User: What surface does this minibinder cover?

Model: It covers a patch of DNA polymerase III subunit chi where a helix lies beside strands, combining hydrophobic and charged side chains. All structures and binding changes here are computed predictions, not laboratory observations.

User: The target is: MIFYYLISKLKKIAFFYILNDINQYRNNICQVIKQYYKKEYKIVVVANSDDLIEEIDNELWKFEQISFIPHTTYKKLDSTAPIIICKKNQIPENLVNSEFEILINLSDDFPKDYERYKIIIEFVLPDENMKKKSRDHYIMYKKNNFETIHEKILANG

The starting binder is: SLASVVRFLAILWDDADAEEGAKVLKEDYKEMPEEEQKELIKVTKEELEKHPDIKFYKALLEEVGK

Co-folded model of the target and the binder:
Amino acid sequence: MIFYYLISKLKKIAFFYILNDINQYRNNICQVIKQYYKKEYKIVVVANSDDLIEEIDNELWKFEQISFIPHTTYKKLDSTAPIIICKKNQIPENLVNSEFEILINLSDDFPKDYERYKIIIEFVLPDENMKKKSRDHYIMYKKNNFETIHEKILANG
Amino acid sequence: SLASVVRFLAILWDDADAEEGAKVLKEDYKEMPEEEQKELIKVTKEELEKHPDIKFYKALLEEVGK
């Protein structure tokens, strides 16, 4: 009984957040970061471009004026930050340890280091090309024994 | 729930690619216990009735022979 309970608690999760409004993407990324940070998770955020990283960084600073969320980017690495935001080829392996249980995957690629994380977060964007990416990732997570979960993010109006 | 999963897949594989998505789920369907297969068909028919314009539901029923 206890052995089976422990096995079920170790199942990895691929969490798909469904966005109906692309204009809310950056704010919704920050809200998801806040939710998991408040649950005391350490988070790696991987993006395709420096532009997206800067946009998230700026949005987190505006968000932090109301609520403190410590984070670092690849440009100013802080070894104590619970949130690391970088590009896929710039993951600071010396700072990302086993305590970083959450990956927020904003890149186009299925994460090669998927085994490191307990929860991997994907955003399903309404554009058809972005949905094709989400389909491929869904298939790969299923093949690798992830439990897939989804939730629609309601727009705050 | 299985209804929730079917609705999610209908979002991922919209009308242009509905048949592709149906074939992906068909592979999972083949390995489901009979009880889950029946539940999948049931919930998919219910979703098709609510949303007859969504091609994924019809495509799935056709792929599994229902």

What does leucine in place of the binder's Trp13 do?

Model: This loop tryptophan rests against the target's Arg135, Tyr138 and Ile139. The variant scores below the start and cannot be placed reliably. Leucine probably cannot cover what the broad ring does.

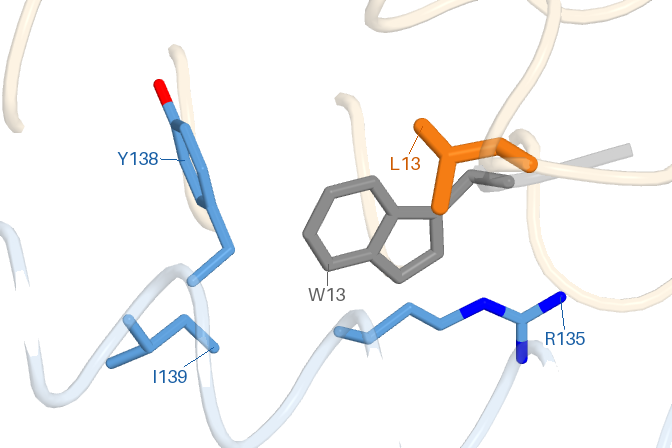
Leucine (new, orange) in place of Trp13 (old, gray), overlaid on the earlier pose beside target Arg135, Tyr138 and Ile139 (blue). Each close-up shows one of several predicted models, with close polar atoms joined by dashes; the description keeps to bonds found in a majority of the models.

User: And alanine in place of Ser4?

Model: Ser4, in the first helix, hydrogen-bonds to target His150. Predicted binding is about the same, so the start remains the current lead. Alanine only grazes His150, and binder Ile11 loses its backbone hydrogen bond to target Lys131, suggesting neither bond matters much here.

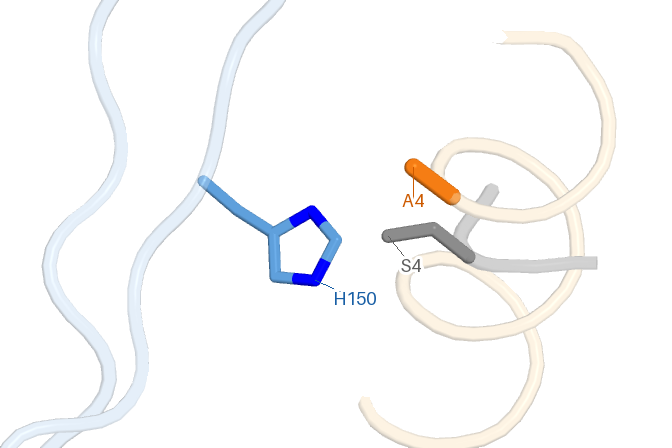
Alanine in place of Ser4, beside target His150.

User: Leucine in place of Ile11?

Model: Ile11, in the same helix, touches target Ile18 besides bonding to Lys131. Leucine scores far above it and is carried forward. It keeps the backbone bond and leans on Lys131 instead of Ile18. Lacking isoleucine's branch next to the backbone, it may suit the helix better.

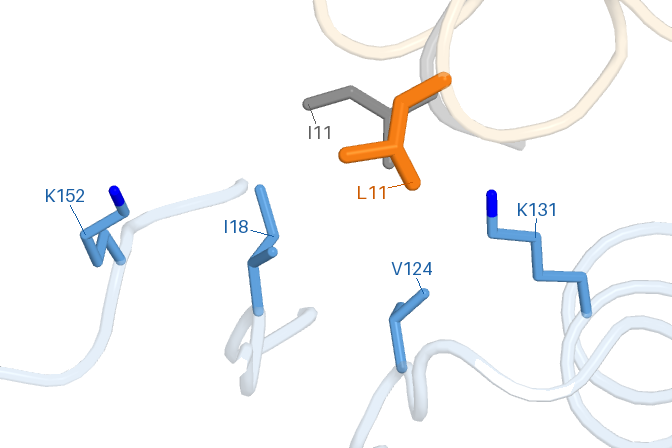
Leucine in place of Ile11, with target Ile18, Val124 and Lys131.

User: What about tyrosine in place of Leu11, with serine in place of Asp14?

Model: Leu11 lies against target Lys131, while the loop residue Asp14 has no stable partner in the current lead. The pair is predicted to bind better, and both edits stay. Tyrosine reaches target Ile18 as well as Lys131, and serine hydrogen-bonds to target Glu128. Binder Leu12 shifts from the target's Val124 to its Ser134 and Arg135. The larger ring may help, as may removing a negative charge near Glu128, but this trial cannot separate them.

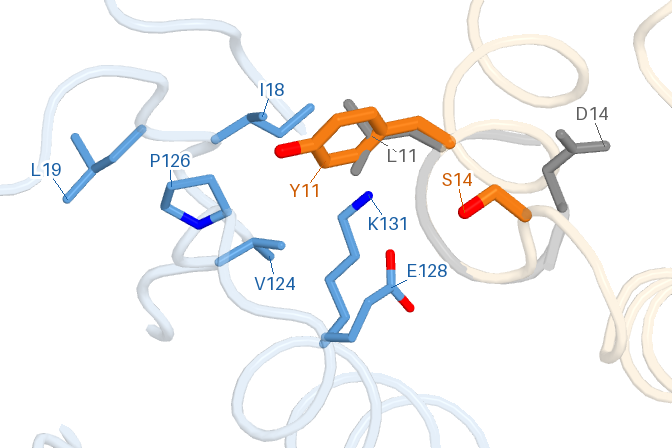
Tyrosine in place of Leu11 and serine in place of Asp14, with target Ile18, Glu128 and Lys131.

User: Aspartate in place of Ser1?

Model: Ser1, at the binder's tip, makes no lasting target contact. The variant scores about level with the current lead and is set aside. Aspartate finds no partner either, which probably explains the result.

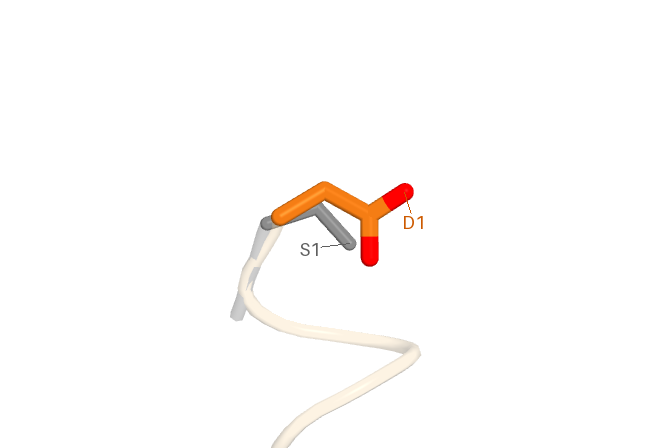
Aspartate in place of Ser1, with no target residue close enough to draw.

User: Leucine in place of Asp17, plus threonine in place of Val24?

Model: Asp17, in the loop, forms a salt bridge with target Arg135, and Val24, in the second helix, meets target Tyr138 and Ile139. This trial scores far below the current lead. Leucine merely brushes Arg135, as threonine does Ile139, and binder Leu12 trades target Ser134 for Val124. Losing the bridge or putting a hydroxyl into a hydrophobic contact could be responsible.

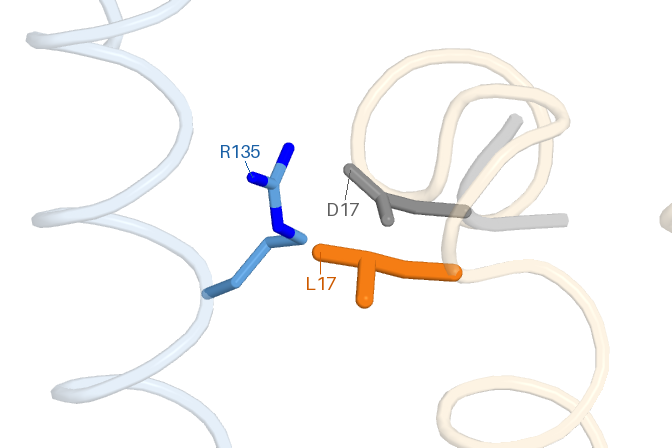
Leucine in place of Asp17, beside target Arg135.

User: How does lysine in place of Asp28 fare?

Model: Asp28, in the second helix, makes a salt bridge with target Lys142. Predicted binding is far worse. Two positive charges now sit together, so repulsion likely replaces attraction.

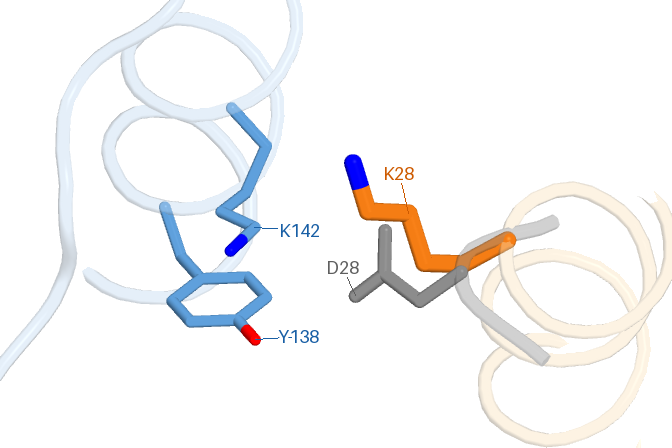
Lysine in place of Asp28, with target Tyr138 and Lys142.

User: Asparagine in place of Phe8, with glutamine in place of Trp13?

Model: Phe8, in the first helix, nestles among target Phe16, Ile18, Tyr138 and His150, while Trp13 covers target Arg135, Tyr138 and Ile139. The variant scores far below the current lead, with no dependable docked arrangement. Polar amides presumably cannot replace the packing of two aromatic side chains.

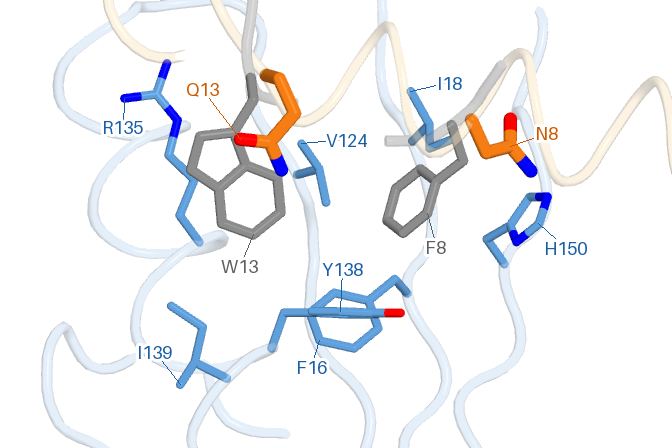
Asparagine in place of Phe8 and glutamine in place of Trp13, overlaid on the earlier pose near target Phe16, Arg135 and Tyr138.

User: Isoleucine in place of Tyr11, and lysine in place of Leu12?

Model: Tyr11 contacts target Ile18 and Lys131. Leu12, ending the first helix, sits against target Lys131, Ser134 and Arg135. This pair is predicted to bind far worse, and its position is uncertain. Lysine may be repelled by those positive neighbours, though the tyrosine ring is lost too.

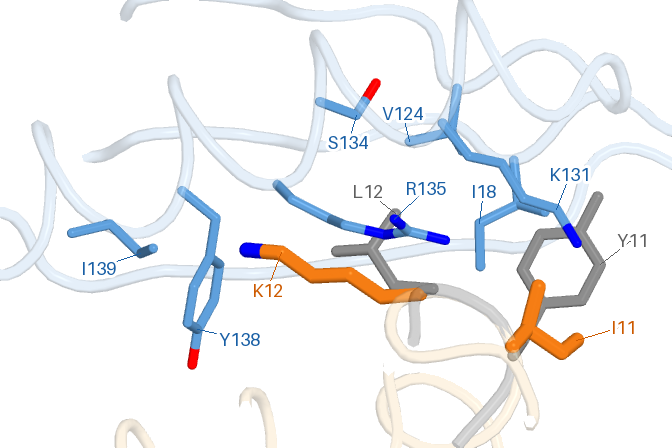
Isoleucine in place of Tyr11 and lysine in place of Leu12, overlaid on the earlier pose near target Ile18, Lys131 and Arg135.

User: Valine in place of Asp17, with valine in place of Leu60?

Model: Asp17 still pairs with target Arg135, and Leu60, in the fourth helix, has no consistent target contact. The variant scores above the current lead and replaces it. Val17 only skims target Glu128 and Arg135, Val60 gains no partner, and binder Val5 loosens from target His150, so the contacts do not explain the gain. The bridge appears dispensable, which casts suspicion on the earlier threonine at position 24 without isolating it.

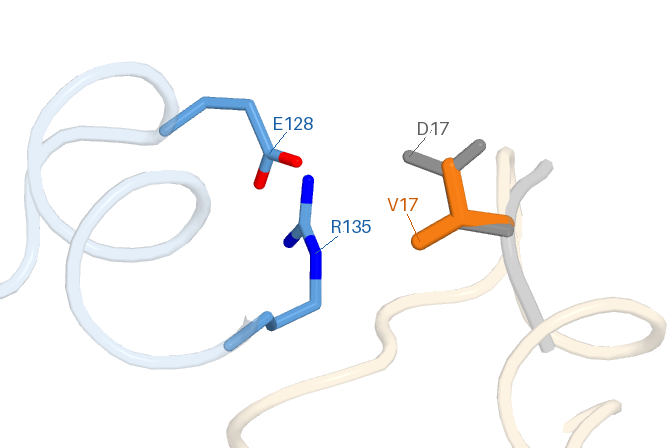
Valine in place of Asp17, with target Glu128 and Arg135.

User: Phenylalanine in place of Leu9, and methionine in place of Tyr11?

Model: Leu9, in the first helix, touches target Tyr138, and Tyr11 spans target Ile18 and Lys131. Together the edits score below the current lead. Phenylalanine still meets Tyr138. Methionine touches target Ile18 and Val124 but holds Lys131 only through the backbone bond. Either that lost packing or the extra bulk at position 9 may be the cost.

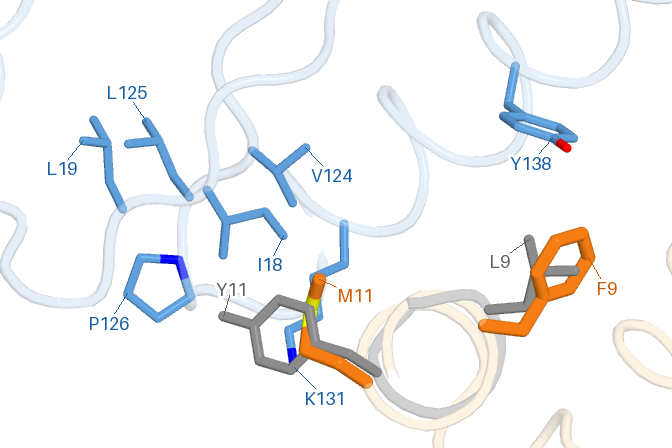
Phenylalanine in place of Leu9 and methionine in place of Tyr11, with target Ile18, Val124, Lys131 and Tyr138.

User: Aspartate in place of Phe8, plus lysine in place of Leu9?

Model: Both old residues touch target Tyr138, and Phe8 also reaches the strands. The design is predicted to bind far worse and has no trustworthy placement. Burying charges on this largely hydrophobic surface is probably costly.

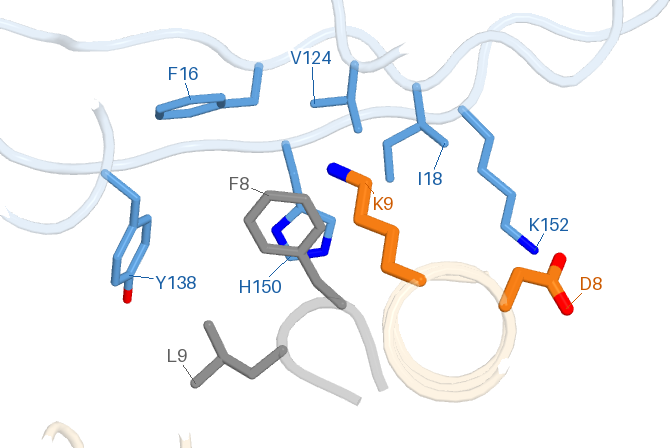
Aspartate in place of Phe8 and lysine in place of Leu9, overlaid on the earlier pose near target Phe16, Ile18 and Tyr138.

User: Valine in place of Tyr11?

Model: The ring lies across target Ile18 and Lys131. Valine scores far below it, retaining only the backbone bond to Lys131, although binder Leu12 picks up target Tyr138. Valine seems too short, and it branches next to the backbone as isoleucine does.

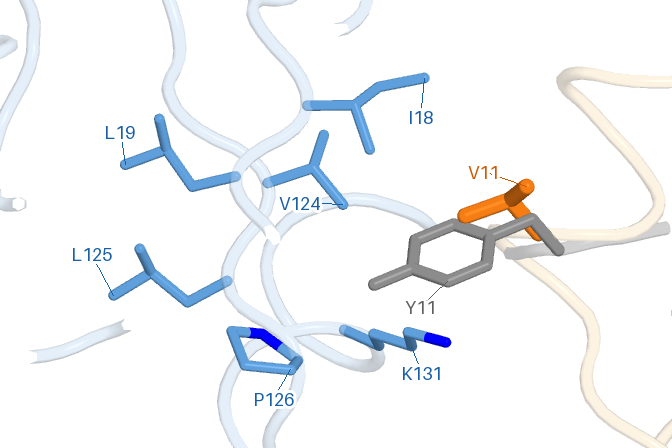
Valine in place of Tyr11, with target Ile18 and Lys131.

User: Lysine in place of Phe8?

Model: Phe8 fills the space between target Phe16, Ile18, Tyr138 and His150. With this edit alone, predicted binding is far worse. No convincing complex emerges, suggesting that a flexible, charged chain cannot stand in for the ring.

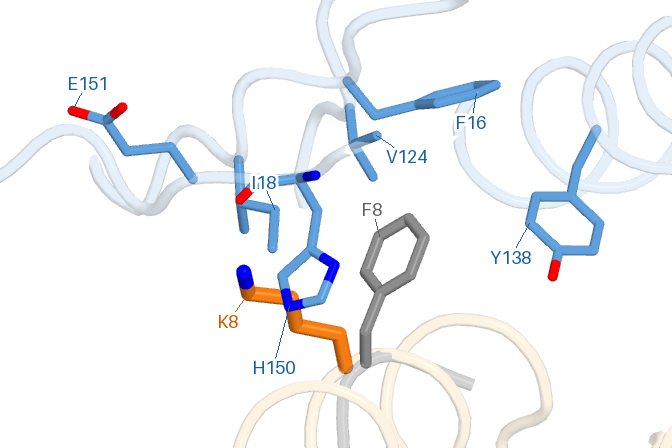
Lysine in place of Phe8, overlaid on the earlier pose among target Phe16, Ile18, Tyr138 and His150.

User: Alanine in place of Ser4, with glutamate in place of Leu12?

Model: Ser4 hydrogen-bonds to target His150. Leu12 now touches target Val124 and makes a backbone hydrogen bond to target Arg135. The trial scores far below the current lead, leaving the binder's position unresolved. Since the alanine made little difference earlier, glutamate is the likelier cause, perhaps because it buries a charge.

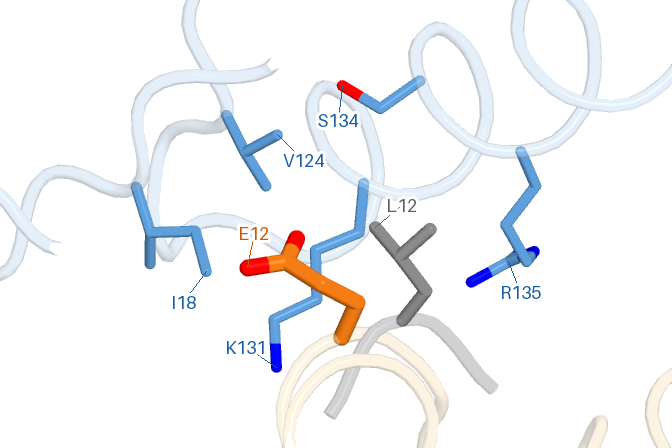
Glutamate in place of Leu12, overlaid on the earlier pose near target Val124 and Arg135.

User: Alanine in place of Val5?

Model: Val5, in the first helix, hardly reaches target His150. Predicted binding is essentially unchanged, and the current lead stays. Alanine's contact is just as faint, so this side chain probably contributes little.

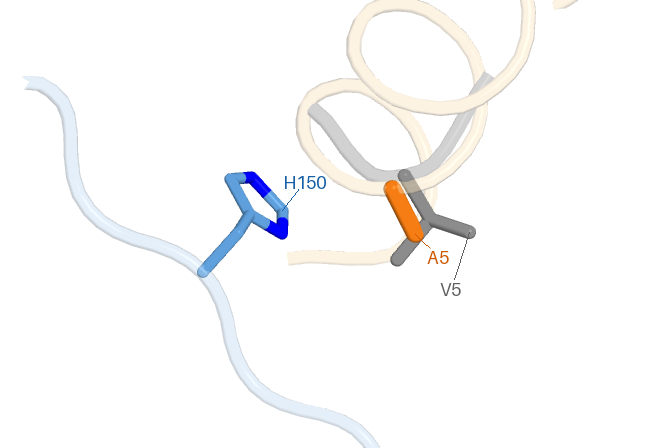
Alanine in place of Val5, beside target His150.

User: Which design comes out best?

Model: The one carrying Tyr11, Ser14, Val17 and Val60, which has a confidently modelled interface and is predicted to bind far better than the start: SLASVVRFLAYLWSDAVAEEGAKVLKEDYKEMPEEEQKELIKVTKEELEKHPDIKFYKAVLEEVGK

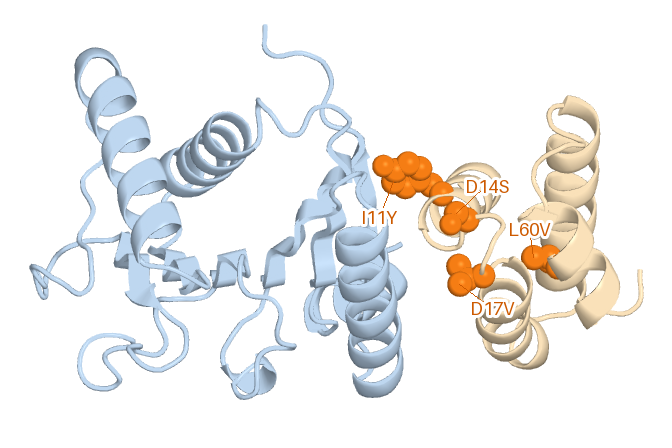
The final complex, with the target pale blue, the binder pale orange and side chains that differ from the start as orange spheres.

User: What does this target want from a binder?

Model: The predictions favor a hydrophobic core of contacts: binder Phe8 among target Phe16, Ile18, Tyr138 and His150, leucines at 9 and 12, and the broad Trp13 on the target's helix. At position 11 they favor leucine or tyrosine reaching target Lys131. Around the edge, they support an acidic residue at 28 facing target Lys142 and, less certainly, serine at 14 near target Glu128 and a nonpolar residue at 24 against target Ile139.

They disfavor charges at binder positions 8 and 12, a smaller side chain at 13, valine or isoleucine at 11, and a positive charge at 28.